The starting design is a 64-residue minibinder that lays three strands across a strand-rich face of its target, the Tir chaperone protein (CesT) of Vibrio mangrovi.

Starting design: MLFESKNPRARAAARRLSRYRIGDERISMAMEYDDGSTAVSLRRDGRYRIERMSAAEFERRLRR

Target sequence: MLHHQQIRSMIERQLSHPGLFDSSGKACYQNPDGHGCFLWIPEGEPVIYIYGCLLDIEPRVDGQLLAHALALNLEREMSGSGAIALNTQTHQLVFRMTYPVQRDTNITPLITQFLNRLVQLRQELQQGRGGRGKPSSGRERQTVPVFLQSGSLAWLHQTD

In silico complex, binder last:
């Protein structure tokens, strides 16, 4: 089992960034393109959390946006490691990835995957909210996976 | 969970970070390091960046 300091040191070596984490396991990381995330390695658990902000919300008016975010949480691309969460103190949607850390864990592709997904999620949620609704050319506006309507699978018949 | 600051003013701001700015940029997320410095995620025109600043710098630059 890796101890907290060993996990911190391993990741710092992989990122070529000595001193990246503080003693509590907190860090921020920014890639050469300027995209960044926050990292947290908690004491007593061999895991790393990777966080990024998706967007600010207004709770009184953004109900459909919140429903969309919950629907994205059900998608296969979220399977296992990812979650969209609401930070109720700051009124922000946050994307979080959680990974177990072992001696053979390579953090670099995980951070790269996280940052790519973060940018994609920001774009999807902004477009669904923004009223402009103008997709960029090409296929940047991915088809939102089919969301089954509230309270029904297609095979469940409801009166109404 | 990343905003529990030891600084009372920073804690008060952390409860409503969406109401605060650094310069012309909105604060989207912040994390306080053990030494009291703060990494903030800043948003302008749909773009995000992270900047780290000392506690004194954070307090001085923080605006509603």

Computation, rather than experiment, underlies every structure and every effect on binding described here.

Residues belong to the binder unless labelled as the target's. Met29 and Met31 on the first strand and Ile50 on the third gather around target Phe38, while Tyr48 rests against target Cys53 and Arg122. Asp34, in a loop, hydrogen-bonds to target Ser23 and Ser24 and pairs with target Lys26. Arg26 and Arg43 form salt bridges with target Asp56. Each round modifies the parent sequence, meaning the best design so far.

Round 1 changes Leu2 to Lys, Met29 to Gln and Ser41 to Glu. In silico, affinity improves over the parent sequence. Lys2 trades target Tyr51 for target Gln89, and Gln29 keeps the methionine's packing while hydrogen-bonding to the backbone of target Cys53. On the second strand, where serine only grazes target Phe38, Glu41 forms a salt bridge with target Arg122. The added polar bonds plausibly help, though no substitution is tested alone. All three are carried forward.

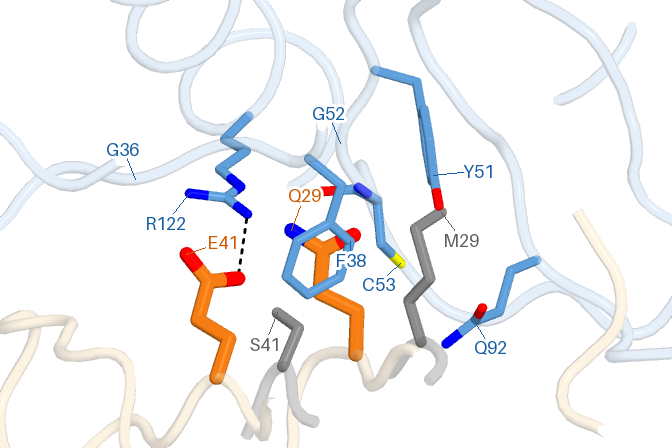
Met29 to Gln and Ser41 to Glu, with old side chains gray, new ones orange, and target residues, including Phe38, Cys53 and Arg122, blue. In every panel, a dashed line is a polar contact in that particular model; a bond that most other predictions lack is treated as absent in the text.

Round 2 changes Ser28 to Lys and Tyr33 to Phe, both on the first strand. The predicted outcome is a gain in binding. The longer, positive Lys28 reaches target Asp56, and its backbone hydrogen bond moves from target Gln92 to target Thr90. Phe33 gives up tyrosine's hydrogen bond to target Cys28 but lies against target Asp22, Lys26, Ala27 and Cys28. Either charge pairing or broader packing could be responsible, and both substitutions are kept.

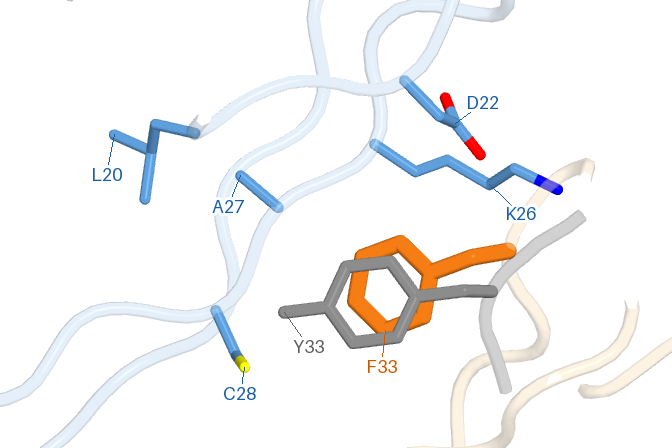
Tyr33 to Phe, with target Asp22, Lys26, Ala27 and Cys28.

Round 3 changes Leu17 to Ile and Phe33 to Leu. The direction of predicted binding is sharply downward. In the parent sequence, the Leu17 loop meets target Gln89 and Thr90, and the Phe33 ring covers target Lys26 and Ala27. Side-chain shape may matter, but the variant cannot be placed reliably, so the cause is unresolved.

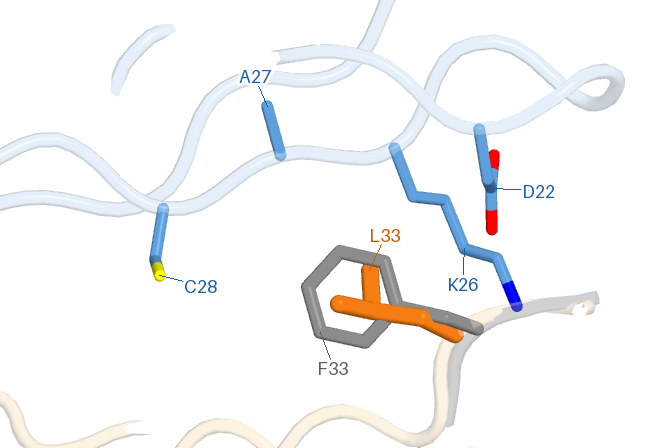
Phe33 to Leu, with target Asp22, Lys26, Ala27 and Cys28.

In round 4, the binder bearing Asp34 to Trp and Glu41 to Lys is predicted to underperform the parent sequence by a wide margin. No dependable complex emerges. The original acids pair with target Lys26 and Arg122, so a bulky ring presumably disrupts the first site, a positive charge is repelled at the second, or both.

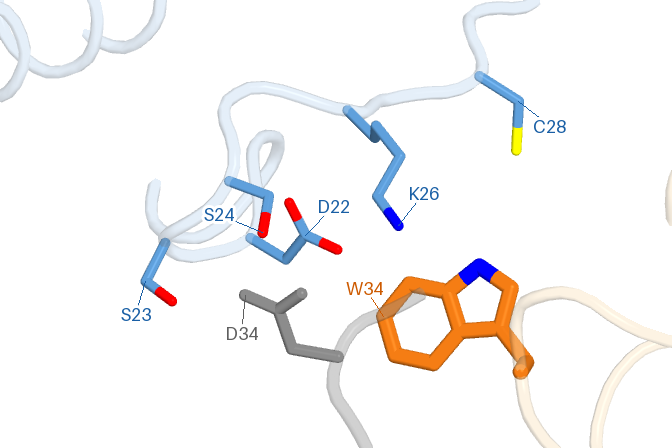
Asp34 to Trp, overlaid on the earlier pose, with target Asp22, Ser23, Ser24 and Lys26.

Round 5 changes Leu17 to Asp, Arg26 to Trp and Arg43 to Tyr. According to the model, this likely diminishes binding. None of the new residues holds a steady contact. Leucine's packing against target Gln89 and Thr90 disappears, as does the bridge from Arg26 to target Asp56, and their contributions cannot be separated.

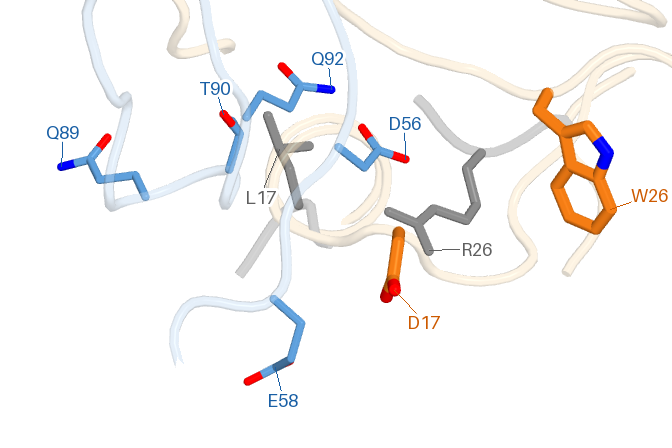
Arg26 to Trp and Leu17 to Asp, with target Asp56, Gln89 and Thr90.

Round 6 changes Arg26 to Gln. Computed affinity declines steeply relative to the parent sequence. This loop position loses its bridge to target Asp56, the binder shifts, and Lys2, Phe3 and Ala14 lose contacts with target Gln89. The wider rearrangement may matter more than the bridge itself.

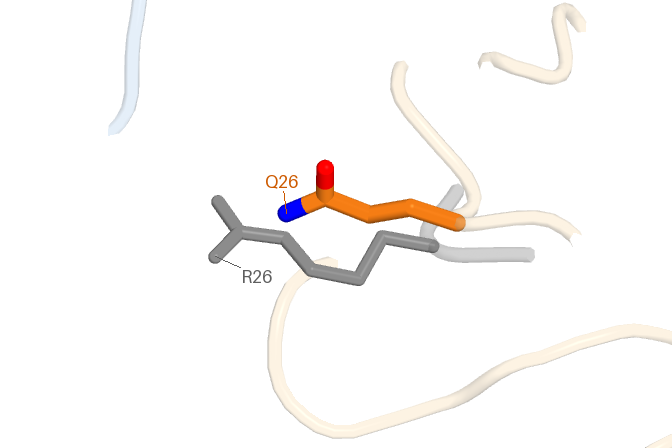
Arg26 to Gln, with the old binder overlaid on the new pose and no target residue near enough to draw.

Round 7 changes Leu17 to Gln, Gln29 to Arg and Val40 to Arg. The modelled outcome is a large loss of binding, with no trustworthy placement. In the parent sequence, Gln29 nestles among target Phe38, Tyr51 and Val94, and Val40 brushes target Phe38. This largely nonpolar patch may accommodate long, charged side chains poorly.

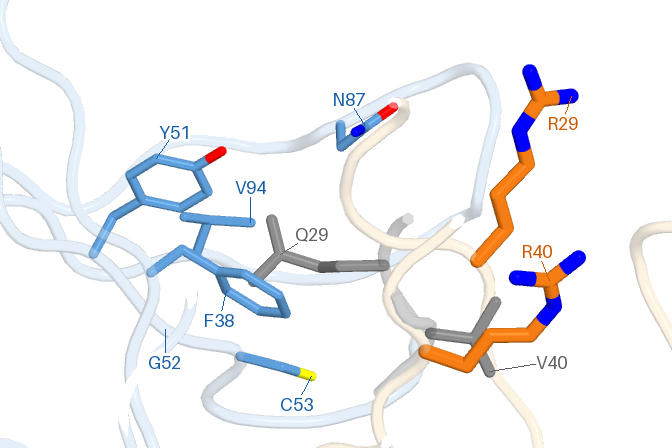
Gln29 to Arg and Val40 to Arg, with target Phe38, Tyr51 and Val94.

Round 8 changes Ala39 to Gly and Arg43 to Tyr, both on the second strand. Predicted binding moves strongly downward. Without alanine's methyl group, position 39 only skims target Cys28, and Tyr43 loses arginine's marginal contact with target Gln126. Backbone bonds from Leu17 and Ser18 to target Gln89 also break. Flexible glycine may loosen the strand, although its effect is not isolated.

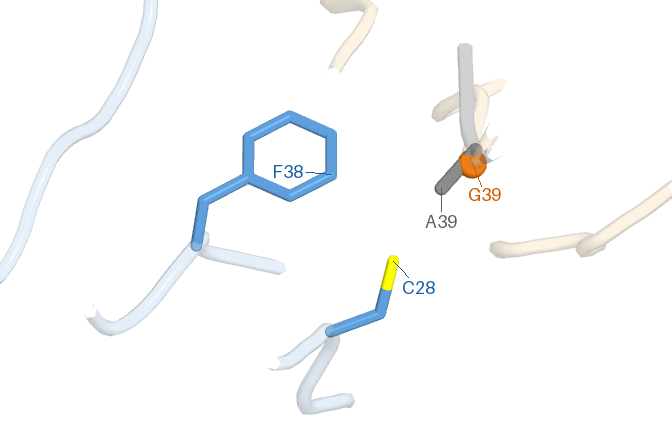
Ala39 to Gly, with target Cys28 and Phe38.

In round 9, the binder bearing Thr38 to Phe is predicted to outperform the parent sequence. Neither side chain at this second-strand position steadily touches the target, so direct contacts do not explain the gain. Elsewhere, Met1 picks up target Tyr49 and Arg52 picks up target Cys28, while Met31 and Phe33 shed some packing. The substitution is carried forward.

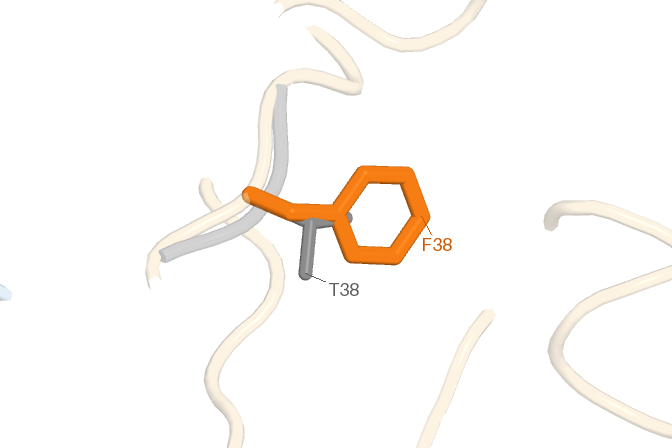
Binder Thr38 to Phe, with no target residue near enough to draw.

Round 10 changes Glu41 to Ile. In silico, affinity falls far below that of the parent sequence. Isoleucine still meets target Phe38 but cannot pair with target Arg122 or hydrogen-bond to the backbone of target Cys53, and the binder repositions. This lone substitution suggests that the site needs the carboxylate as well as packing.

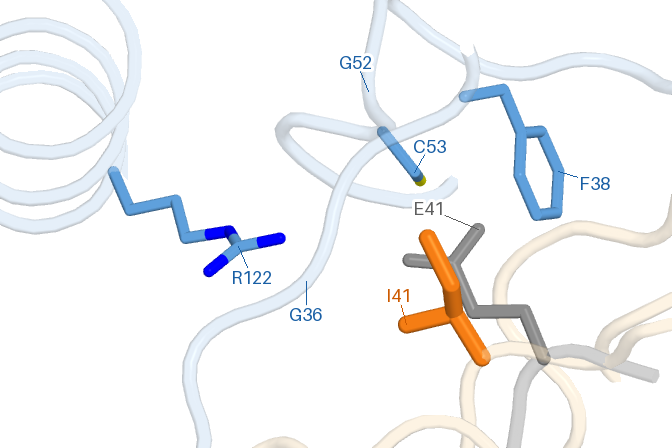
Glu41 to Ile, with target Phe38, Cys53 and Arg122.

Round 11 changes Lys28 to Val, Phe33 to Ile and Arg43 to Tyr. The expected outcome is a severe loss of binding. The variant has no reliable bound arrangement to inspect. Removing the charge that faces target Asp56, or the ring beside target Lys26 and Ala27, could contribute.

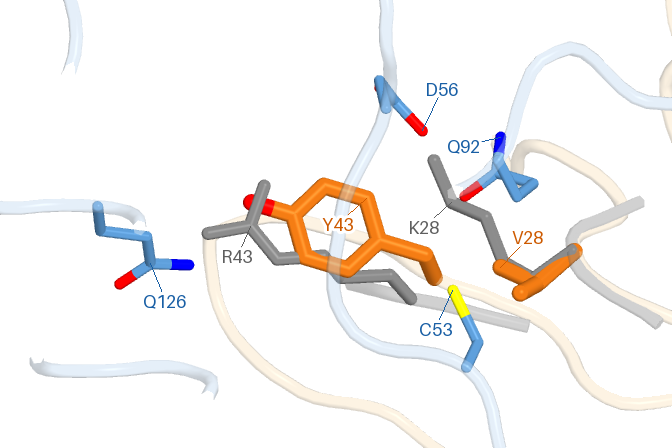
Lys28 to Val and Arg43 to Tyr, overlaid on the earlier pose, with target Cys53, Asp56, Gln92 and Gln126.

Round 12 changes Lys2 to Leu and Glu41 to Ala. The direction of computed binding is steeply downward. Leu2 lets go of target Gln89, and Ala41 retains only the contact with target Phe38. The result fits a need for glutamate's polar bonds, though position 2 may share responsibility.

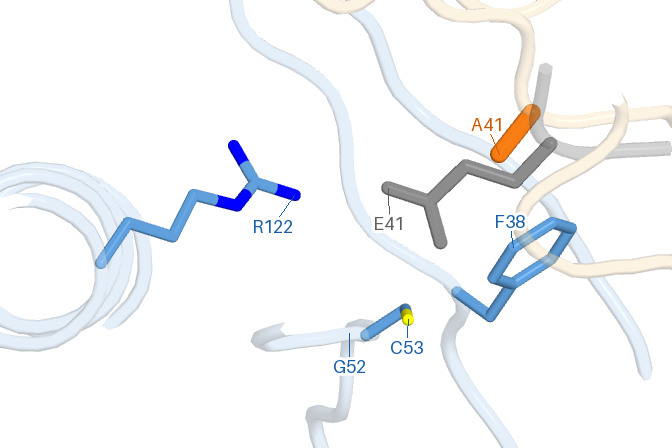
Glu41 to Ala, with target Phe38, Cys53 and Arg122.

In round 13, the binder bearing Ile27 to Asp and Arg47 to Lys is predicted to fall far short of the parent sequence. The original residues only graze target Thr90 and Asp33, respectively, and the variant's placement is uncertain. The contacts do not explain this result.

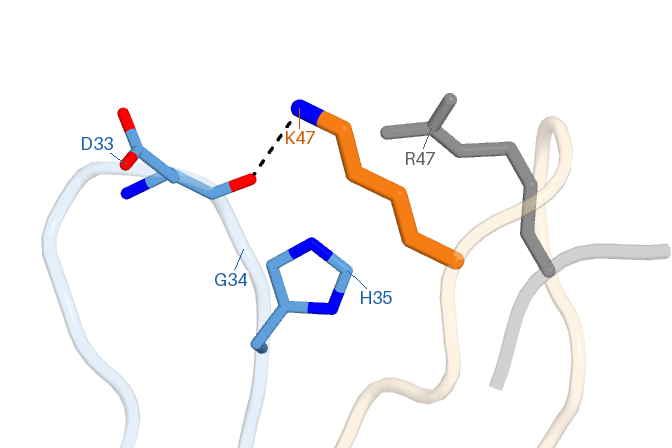
Arg47 to Lys, with target Asp33, Gly34 and His35.

Round 14 changes Lys28 to Arg, Glu41 to Asp and Arg43 to Ser. The model indicates that this likely diminishes binding greatly. Arg28 preserves the bridge to target Asp56, and Ser43 gives up only a faint contact. Asp41 keeps its charge but no longer engages target Arg122 or Cys53, which suggests that glutamate's extra length matters.

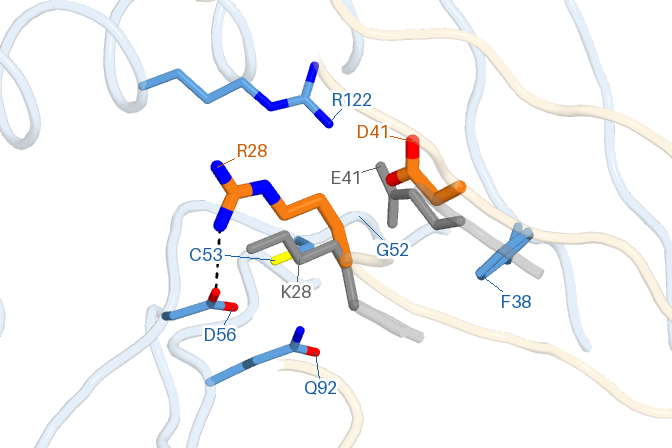
Lys28 to Arg and Glu41 to Asp, with target Cys53, Asp56 and Arg122.

Round 15 changes Lys28 to Leu, Phe33 to Leu and Ile50 to Met. Modelled affinity declines sharply, and no convincing complex forms. The substitutions remove a partner for target Asp56, replace an aromatic ring and alter the side chain covering target Cys28 and Phe38. Any of these could be involved.

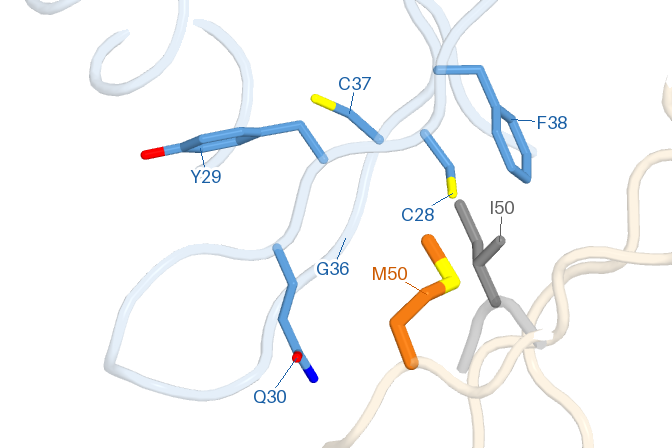
Ile50 to Met, with target Cys28, Gly36, Cys37 and Phe38.

Round 16 changes Lys28 to Thr, Tyr48 to Gln and Ile50 to Met. The predicted outcome is a loss of binding. Thr28 cannot form the bridge to target Asp56. In a shifted pose, Gln48 exchanges tyrosine's contacts with target Cys53, Leu54 and Arg122 for hydrogen bonds to target Asp33 and His35, which may compensate only partly. Met50 keeps much of isoleucine's packing.

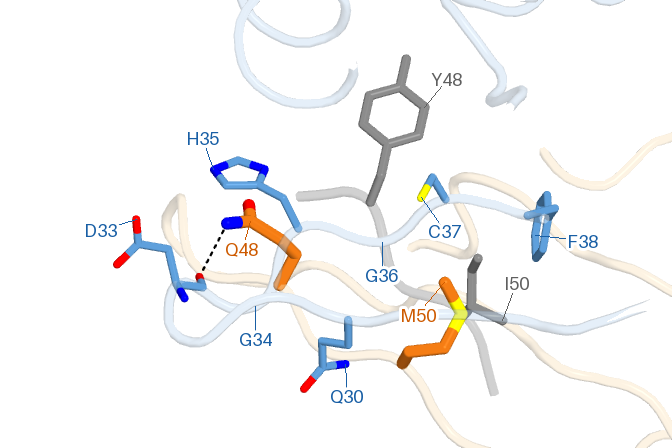
Ile50 to Met and Tyr48 to Gln, with target Gln30, Asp33, His35 and Phe38.

Round 17 changes Lys2 to Leu and Gln29 to Met, restoring the starting residues. Predicted binding moves downward. Leu2 leaves target Gln89, and Met29 fills much the same patch as glutamine but lacks its hydrogen bond to target Asn87. At least one of the two polar residues therefore appears useful.

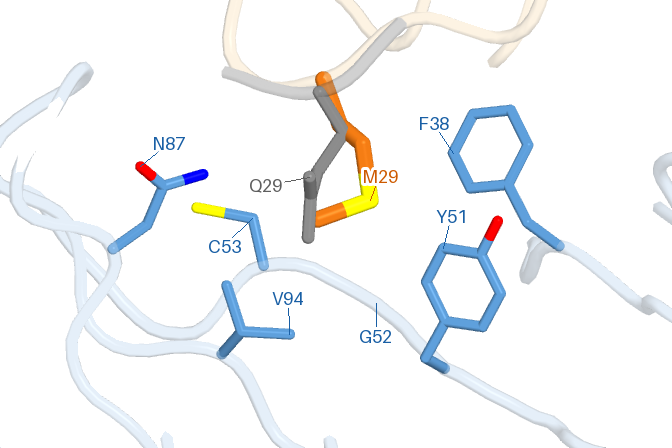
Gln29 to Met, with target Phe38, Tyr51, Asn87 and Val94.

In round 18, the binder bearing Arg26 to Pro is predicted to perform like the parent sequence, which is retained. Proline loses both the bridge to target Asp56 and a hydrogen bond to target Thr90, so neither seems essential. Its rigidity might support the loop in a way glutamine does not, but the contacts leave this open.

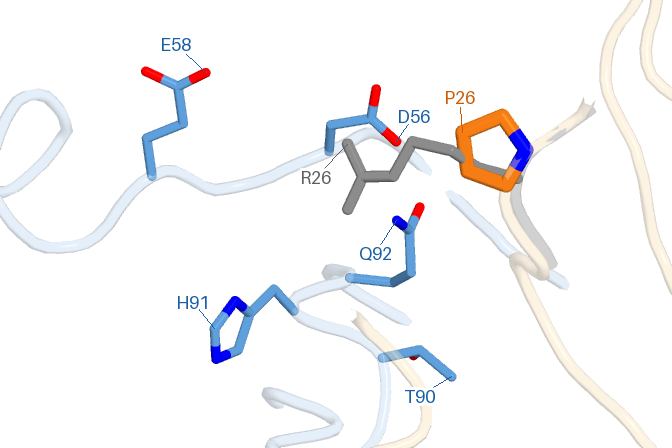
Arg26 to Pro, with target Asp56, Glu58 and Thr90.

The best design overall comes from round 9 and is predicted to bind far better than the start, with a confidently modelled interface. It combines Leu2 to Lys, Ser28 to Lys, Met29 to Gln, Tyr33 to Phe, Thr38 to Phe and Ser41 to Glu.

Final sequence: MKFESKNPRARAAARRLSRYRIGDERIKQAMEFDDGSFAVELRRDGRYRIERMSAAEFERRLRR

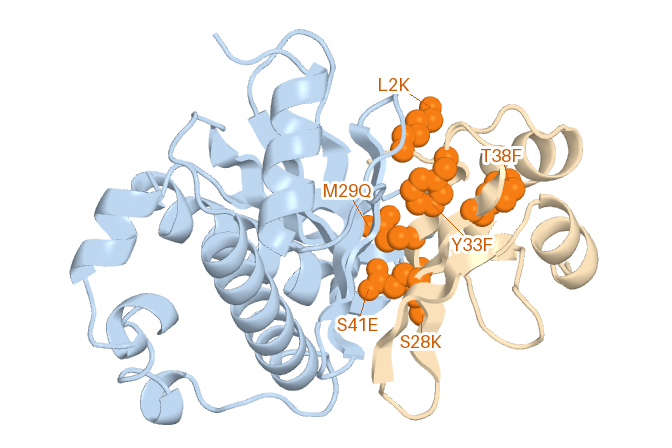
The final complex, with the target pale blue, the binder pale orange and side chains that differ from the start as orange spheres.

The predictions favor a binder that covers the target's strand face around Phe38, Cys28 and Cys53, here using Gln29, Met31, Ala39, Tyr48 and Ile50, and flanks this packing with complementary charges. The clearest preference is for glutamate at position 41, long enough to reach target Arg122. Combined substitutions also support lysine at 28 facing target Asp56, phenylalanine at 33, aspartate at 34 beside target Lys26, and loop contacts with target Gln89 from Lys2 and Leu17. Phenylalanine at binder position 38 appears to help indirectly. The predictions disfavor shortening or neutralizing Glu41 and placing glutamine at 26, where proline is tolerated. Less certainly, because these come with other substitutions, they argue against aliphatic residues at 28 and 33, arginine at 29, aspartate at 27, glycine at 39 and a positive charge at 41.